Engineer: The site on RelE, an addiction module toxin from Bacillota, mixes greasy helix side chains with charged residues and exposed strand backbone. How does a nanobody satisfy all three?

The target is: MNKITFESYKRKNGHDEFIEWIQKLPKKDSAKLLRIIKETEVNGMLVAQRLKWVKKIDTNLYELRSKVGSNIQRAIYFHVVNGRYVITHGFTKKNAKTPLHEIEHAKEIRKEWYNHEN

The starting nanobody, numbered sequentially rather than by an antibody scheme, is: QVQLQESGGGLVQAGGSLRLSCAASGQTSSLFAMGWFRQAPGKEREFVALIFLIVPETYYADSVQGRFTISRDNAETTVYLQMNSLKPEDTAVYYCAASSSLRFYREESFDYWGQGTQVTVSS

This is the structural model for those sequences.
């Protein structure tokens, strides 16, 4: 079975939006989201989809989904090649749908990633 | 910028226990995760265990699950590997590693490495 891996996008200046964001969350929320990411890597995307840990939100854009009580956290990611996935950033969900500006931000990071990766 | 110093390796009989320590110094506030890898003679270096420094989440290789426990002190500068029910197959040089990025399993994801400590398990 192909092993999948997640990584977070790190800019040339060393900033990693996802890591900076997740470190500021309540500890239970951070722990839950990291567990879901780890379990998605272990169990694969089909299982993660069935358990509603992940959802497609646009062309080659997906979100990792976690909840602790009323706190709803999302991490947007895209697929690169083989089992490799890149997390663009995370946000706390306040509305029923993922806000358009979060999707647009993820697309900007994805474009930036492709321009800098090669 | 970050230095890692392992200690606690040695010779132990099969079925015994050993506790490894890894002290991190320098700019440790940038670290996201710390973990252990090992390399047995004639084999490639392999993942053993990982702990996140921002939350108490841990991850283990299948070969050590249930026997090894990774932990850290409250100061977040020292990580431990408690190794119980040791087998001759656990004989290896154990390396401490630390990372400032989110990548699991892959030794390429770890920015800092210790020099290693030998663990030898005799029959």
């Amino acid at each position: 079975m192909n092993k999948i891996t997640f990584e977070s996008y790190k800019r040339k200046n060393g900033h990693d939006e996802f890591i900076e964001w997740i470190q500021k969350l309540p500890k239970k929320d951070s722990a839950k989201l990291l567990r879901i990411i780890k379990e998605t890597e272990v169990n694969g995307m089909l299982v993660a989809q069935r358990l509603k840990w992940v959802k497609k939100i646009d062309t080659n854009l997906y979100e990792l989904r976690s909840k602790v009580g009323s706190n709803i956290q999302r991490a947007i990611y895209f697929h690169v090649v083989n089992g490799r996935y890149v997390i663009t950033h995370g946000f706390t969900k306040k509305n029923a749908k993922t806000p358009l500006h979060e999707i647009e931000h993820a697309k900007e990071i994805r474009k930036e990633w492709y321009n800098h990766e090669n | 910028q970050v230095q890692l110093q392992e200690s606690g390796g040695g010779l132990v009989q099969a079925g015994g226990s050993l506790r490894l320590s890894c002290a991190a110094s320098g700019q440790t506030s940038s670290l996201f995760a710390m973990g252990w890898f090992r390399q047995a003679p004639g084999k490639e270096r392999e993942f053993v265990a990982l702990i996140f420094l921002i939350v108490p989440e841990t991850y283990y290789a299948d070969s050590v699950q249930g026997r090894f426990t990774i932990s850290r002190d409250n100061a977040e500068t020292t990580v431990y590997l408690q190794m119980n029910s040791l087998k001759p197959e656990d004989t290896a040089v154990y390396y401490c590693a630390a990372s400032s990025s989110l990548r699991f399993y892959r030794e390429e994801s770890f920015d800092y490495w210790g020099q290693g400590t030998q663990v030898t398990v005799s029959s």

Analyst: Every structure and binding outcome here is a computer prediction, not a measurement. Initially, the binder's CDR1 and CDR2 lie against the target's helices, around I22 and L34, while CDR3 reaches from E41 to E7 and K10.

Engineer: The first round changes I to V at position 54 and L to I at position 102. Is that predicted to improve on the start, our first reference?

Analyst: No, it is roughly equal. Binder residue 54 still meets target Q23, and 102 keeps target F18 while adding I19. These similar hydrocarbons seem interchangeable, and the reference stays.

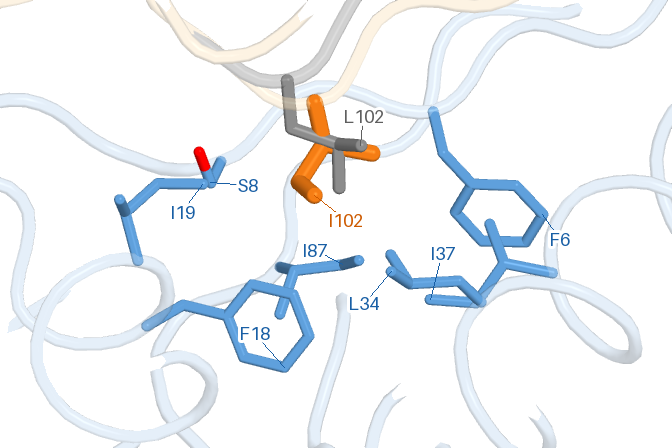
L to I at position 102 near target F18 and I19, with the old side chain gray, the new orange and target residues blue. Here and below, any dashes link polar atoms that lie close in one sampled model; a bond that most other predictions lack is treated as absent in the text.

Engineer: With S to T at positions 100 and 101, is predicted binding stronger or weaker?

Analyst: Stronger, so this becomes the reference. In CDR3, T100 preserves the hydrogen bond to target K10. S101 only grazes target I19, whereas T101 also brushes S8, K10 and D16. The added methyl groups may improve the fit without sacrificing hydroxyls.

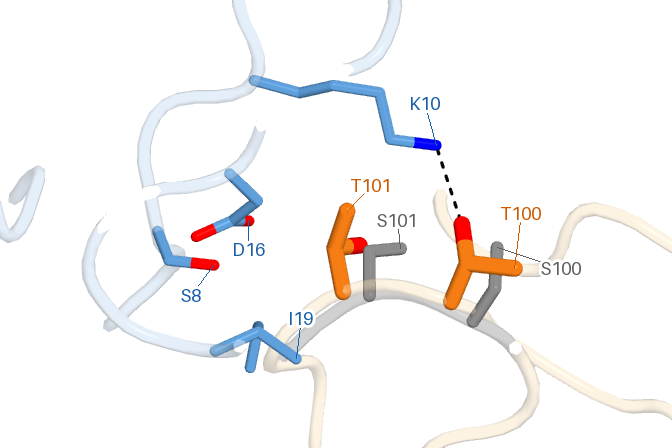
S to T at positions 100 and 101, near target S8, K10, D16 and I19.

Engineer: Are F to Y at position 52 and I to L at position 54 tolerated?

Analyst: No, predicted affinity is lost. Binder residue 52 still rests on target L34, but 54 trades target I22 for S30, and contacts with target K27, A31 and I37 disappear elsewhere. The altered CDR2 may sit less snugly.

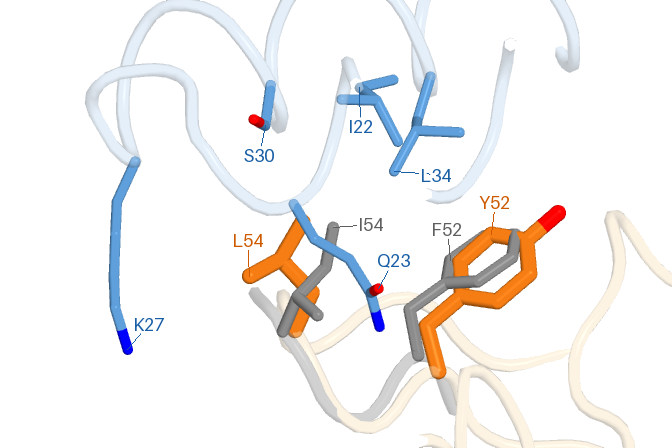
F to Y at position 52 and I to L at position 54, near target I22, Q23, S30 and L34.

Engineer: Does R to S at position 103, with S to L at position 109, make a poorer binder?

Analyst: No, a better one in the prediction, and the new reference. Residue 103 gives up target E7, and L109, where serine had no lasting contact, takes over that packing. Binder L102 gains target F6 and binder R106 gains target R84, suggesting that CDR3 resettles.

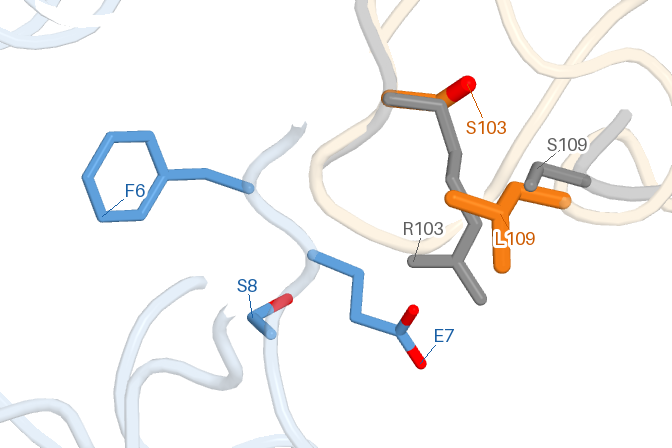
R to S at position 103 and S to L at position 109, near target F6, E7 and S8.

Engineer: Take I to K at position 54, V to I at position 55 and L to Y at position 102. An improvement?

Analyst: Yes, a predicted improvement, and all three carry forward. K54 keeps target Q23 but releases I22, while I55 now covers target I22, S30, A31 and L34. Y102 retains leucine's contacts with target F6, I37 and S8, adds F18 and L34, and hydrogen-bonds to E41. A ring with a polar tip plausibly suits this greasy patch with an acidic rim, though the mutations share the credit.

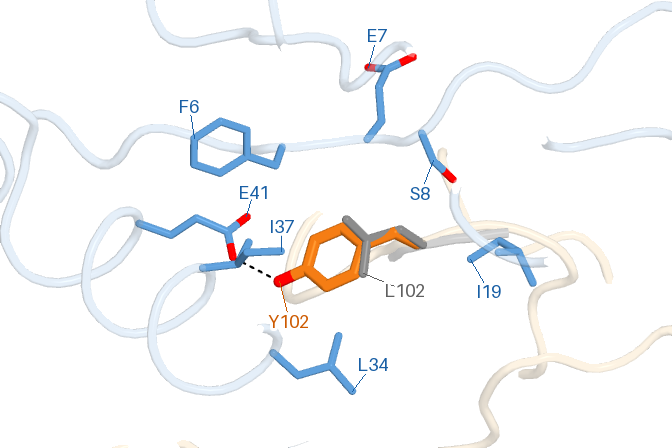
L to Y at position 102, near target F6, L34, I37 and E41.

Engineer: Stronger or weaker with Y to N at position 102 and Y to M at position 105?

Analyst: Far weaker, by prediction, and the reference holds. No reliable pose emerges, so the new contacts are unknown. Gone are the ring at 102 and the tyrosine at 105, which lies on target K3 and T5 and hydrogen-bonds to I4's backbone.

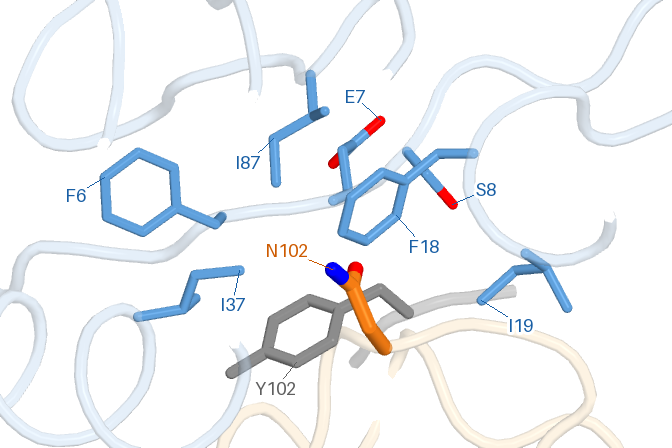
Y to N at position 102, near target F6, F18 and I37.

Engineer: Does affinity survive Y to G at position 102 with R to K at position 106?

Analyst: No, predicted affinity falls steeply. G102 keeps only the backbone hydrogen bond to target S8, presumably leaving the hydrophobic patch poorly filled. K106 loses arginine's salt bridge to target E7 yet stays near the positive target R84.

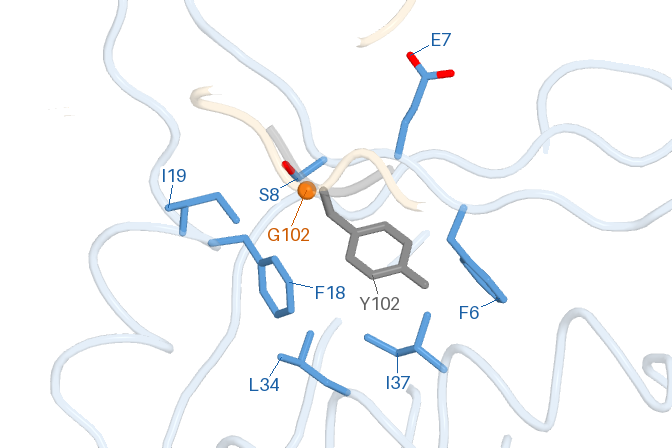
Y to G at position 102, near target F6, S8, F18 and L34.

Engineer: Is F to I at position 52, with Y to H at position 102, a poorer binder?

Analyst: Yes, a far poorer predicted binder. I52 hardly reaches target L34. H102 holds target S8 and F18 but loses F6, L34, I37 and E41, so a smaller, more polar ring appears insufficient.

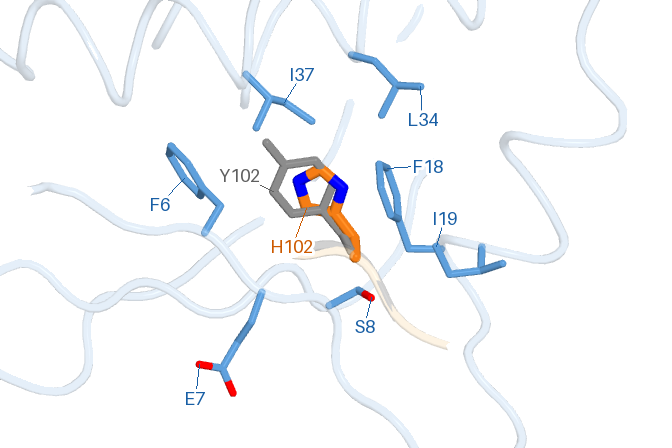
Y to H at position 102, near target F6, S8, F18 and I37.

Engineer: Would F to W at position 52 and Y to V at position 105 improve on the reference?

Analyst: No, they are a large predicted step backward. W52 still contacts target L34, but V105 merely skims target K3, losing T5 and the I4 hydrogen bond. Valine probably lacks the reach, and it has no hydroxyl.

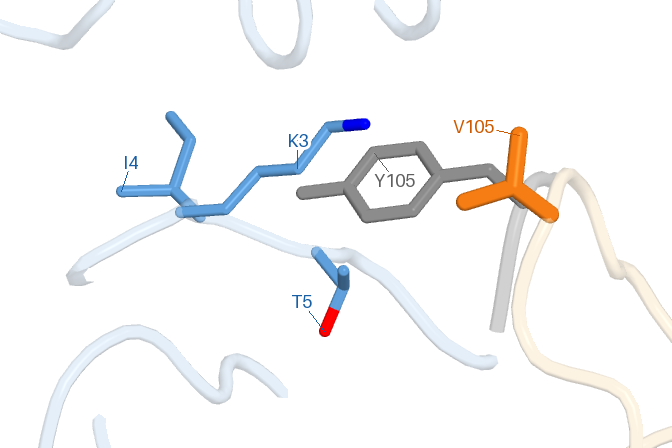
Y to V at position 105, near target K3, I4 and T5.

Engineer: Which way does binding move with K to S at position 54 and F to K at position 104?

Analyst: It is predicted to be much weaker. S54 loses target Q23. K104 forms a salt bridge with target E41 but abandons phenylalanine's packing on K38, E41 and V42. An exposed charge pair may repay little of that lost surface.

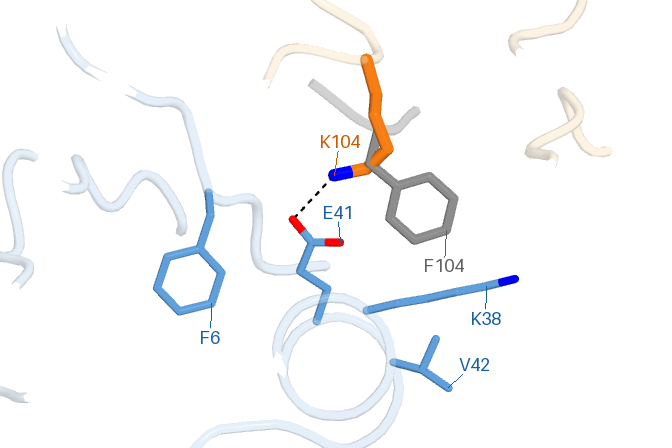
F to K at position 104, near target K38, E41 and V42.

Engineer: Are T to H at position 101 and L to H at position 109 tolerated?

Analyst: No, much of the computed affinity goes. H101 exchanges packing on target K10 for glancing contacts. H109 adds a hydrogen bond to target E7, but binder R106 loses its salt bridge there, perhaps through competition.

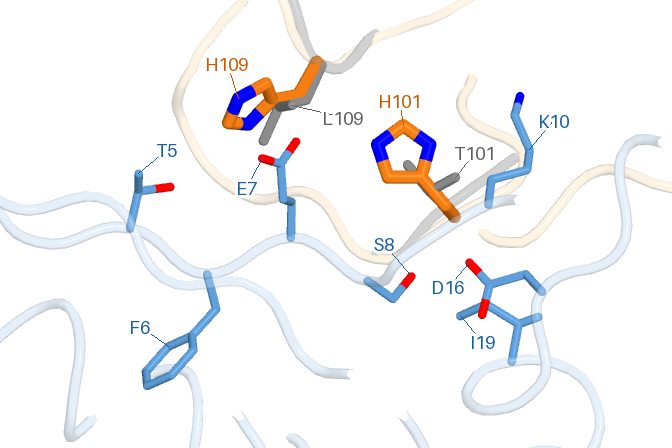
T to H at position 101 and L to H at position 109, near target E7, S8, K10 and D16.

Engineer: Do F to Y at position 52 and L to F at position 109 make a poorer binder?

Analyst: Yes, far poorer in the model. Both keep their partners, target L34 and E7 respectively, so their own contacts don't explain it. Elsewhere, binder E57 loses packing on target L34 and R35, and binder Y59 its hydrogen bond to L34's backbone.

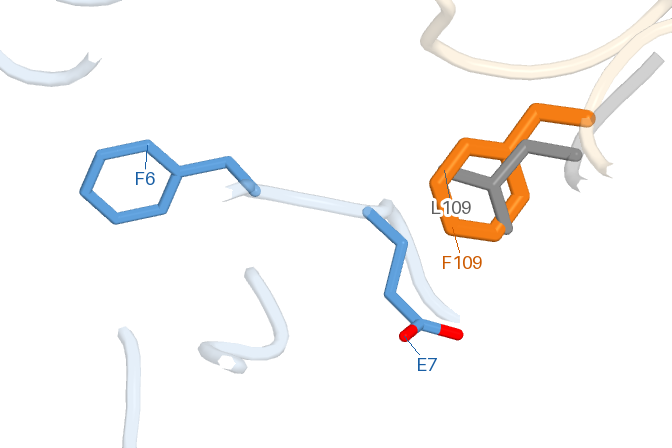
L to F at position 109, near target F6 and E7.

Engineer: Is there an improvement from T to I at position 100 and F to L at position 104?

Analyst: No, a large step backward is predicted. I100 touches target K10 but has no hydroxyl to hydrogen-bond with it. L104 keeps target K38 and E41 but misses V42. Either loss could matter.

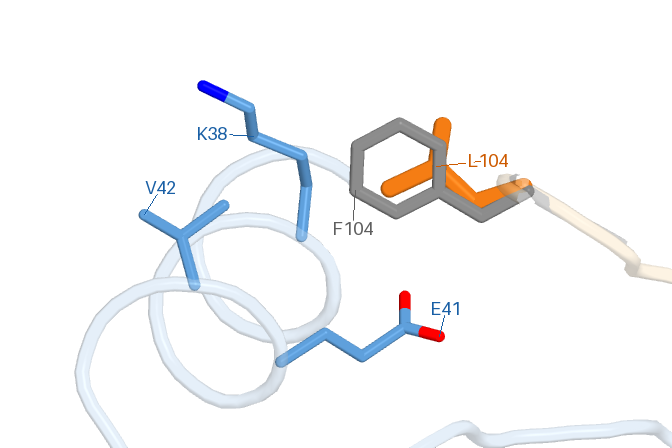
F to L at position 104, near target K38, E41 and V42.

Engineer: Stronger or weaker for Y to Q at position 59 with T to Q at position 101?

Analyst: Weaker, as modelled. Q59 retains target K38 but loses both the packing and the backbone hydrogen bond at L34. Q101 swaps target K10 for a hydrogen bond to S8's backbone, which apparently doesn't compensate.

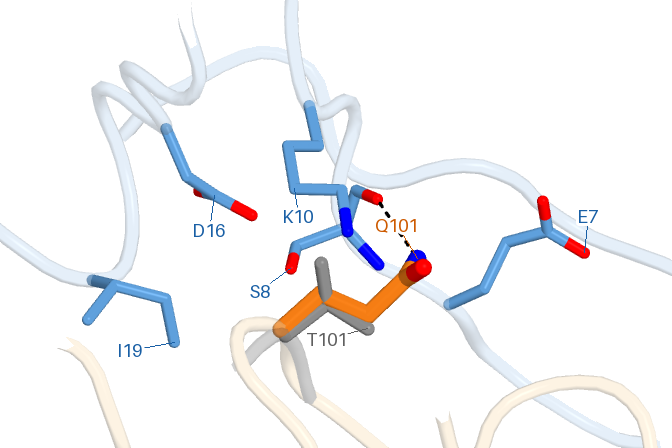
T to Q at position 101, near target S8, K10 and D16.

Engineer: Is affinity preserved with K to R at position 54, F to L at position 104 and Y to W at position 105?

Analyst: No, predicted affinity drops. R54 only brushes target Q23 and K27, and L104 again misses V42. W105 keeps target K3 and T5 and adds E41 and V42, perhaps partly covering for leucine, but loses the I4 hydrogen bond.

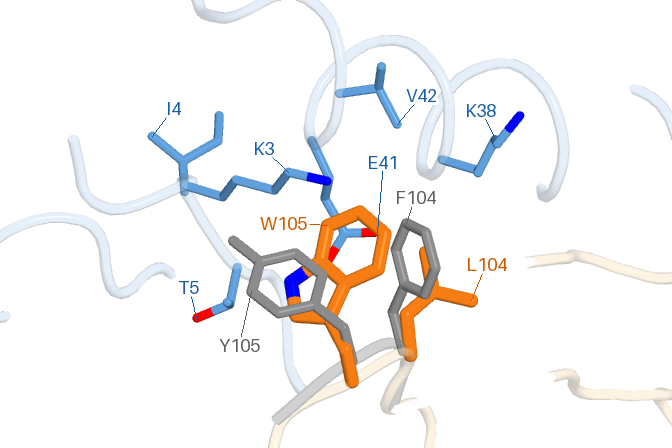
F to L at position 104 and Y to W at position 105, near target K3, T5, E41 and V42.

Engineer: Is T to W at position 101, with S to T at position 103, a poorer binder?

Analyst: Yes, it is expected to be far poorer. W101 leaves target K10 for E7, which binder L109 loses, suggesting crowding. T103 adds only a faint touch on target F6.

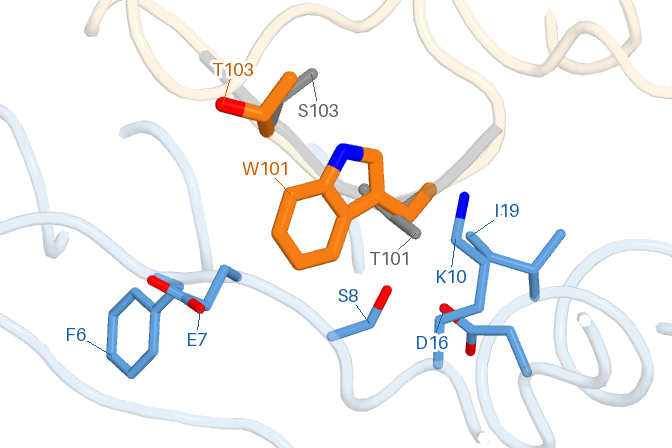
T to W at position 101 and S to T at position 103, near target F6, E7 and K10.

Engineer: Do Y to W at position 102 and Y to L at position 105 improve matters?

Analyst: No, they are a large predicted setback. W102 keeps most of tyrosine's contacts, including the bond to target E41, though it loses F18. L105 leaves target K3, I4 and T5 for E41. Losing that strand contact may be the cost, but tryptophan isn't tested alone.

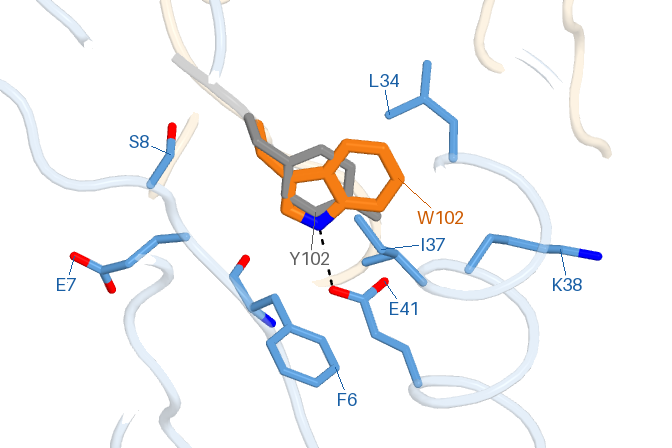
Y to W at position 102, near target F6, L34, I37 and E41.

Engineer: Stronger or weaker with F to R at position 32, E to R at position 57 and Y to L at position 105?

Analyst: Far weaker in the prediction, with no trustworthy pose. The reference has F32 on target I19, I22 and Q23, and E57 salt-bridged to target R35. Arginines would put charge on a greasy patch and oppose R35, plausibly compounding the loss of Y105.

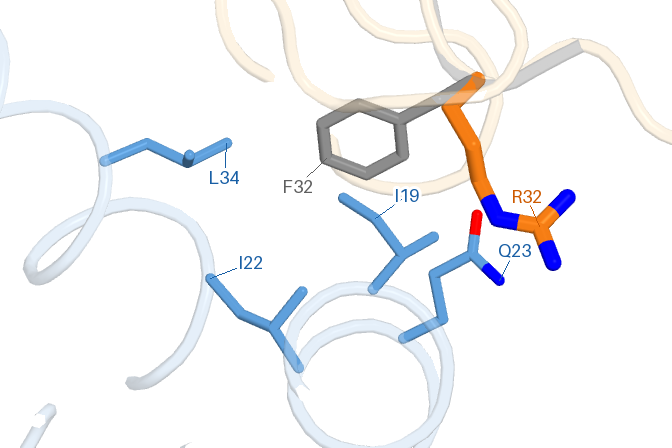
F to R at position 32, overlaid on the reference pose near target I19, I22, Q23 and L34.

Engineer: Which design comes out best?

Analyst: The fifth round's, predicted to bind far better than the start, with a confidently modelled interface. It carries K54, I55, T100, T101, Y102, S103 and L109.

Its sequence is: QVQLQESGGGLVQAGGSLRLSCAASGQTSSLFAMGWFRQAPGKEREFVALIFLKIPETYYADSVQGRFTISRDNAETTVYLQMNSLKPEDTAVYYCAASTTYSFYREELFDYWGQGTQVTVSS

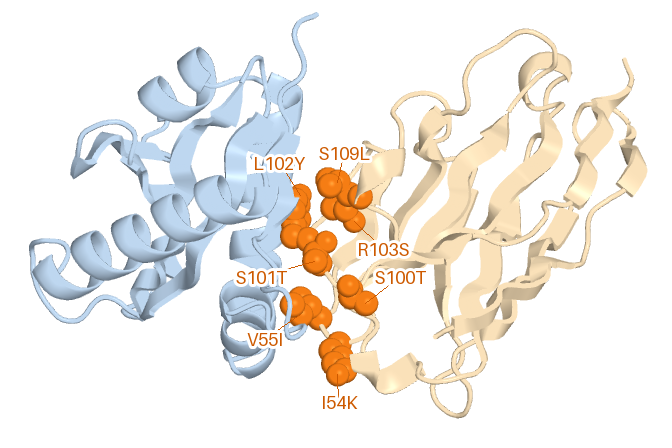
The final complex, target pale blue and binder pale orange, with side chains that differ from the start as orange spheres.

Engineer: So what does this target want?

Analyst: The predictions favor hydrophobic cover for its helices, from binder F32, F52, I55 and F104, with tyrosine at 102 spanning the greasy patch to target E41. They favor tyrosines at 59 and 105 to bond with target backbone, threonines at 100 and 101 beside target K10, and leucine at 109 on target E7. Binder E57 and R106 supply opposite charges for target R35 and E7.

They disfavor shrinking the aromatics, enlarging 101, and trading packing for an isolated polar contact. Since every round combines mutations, each single-position preference remains an inference.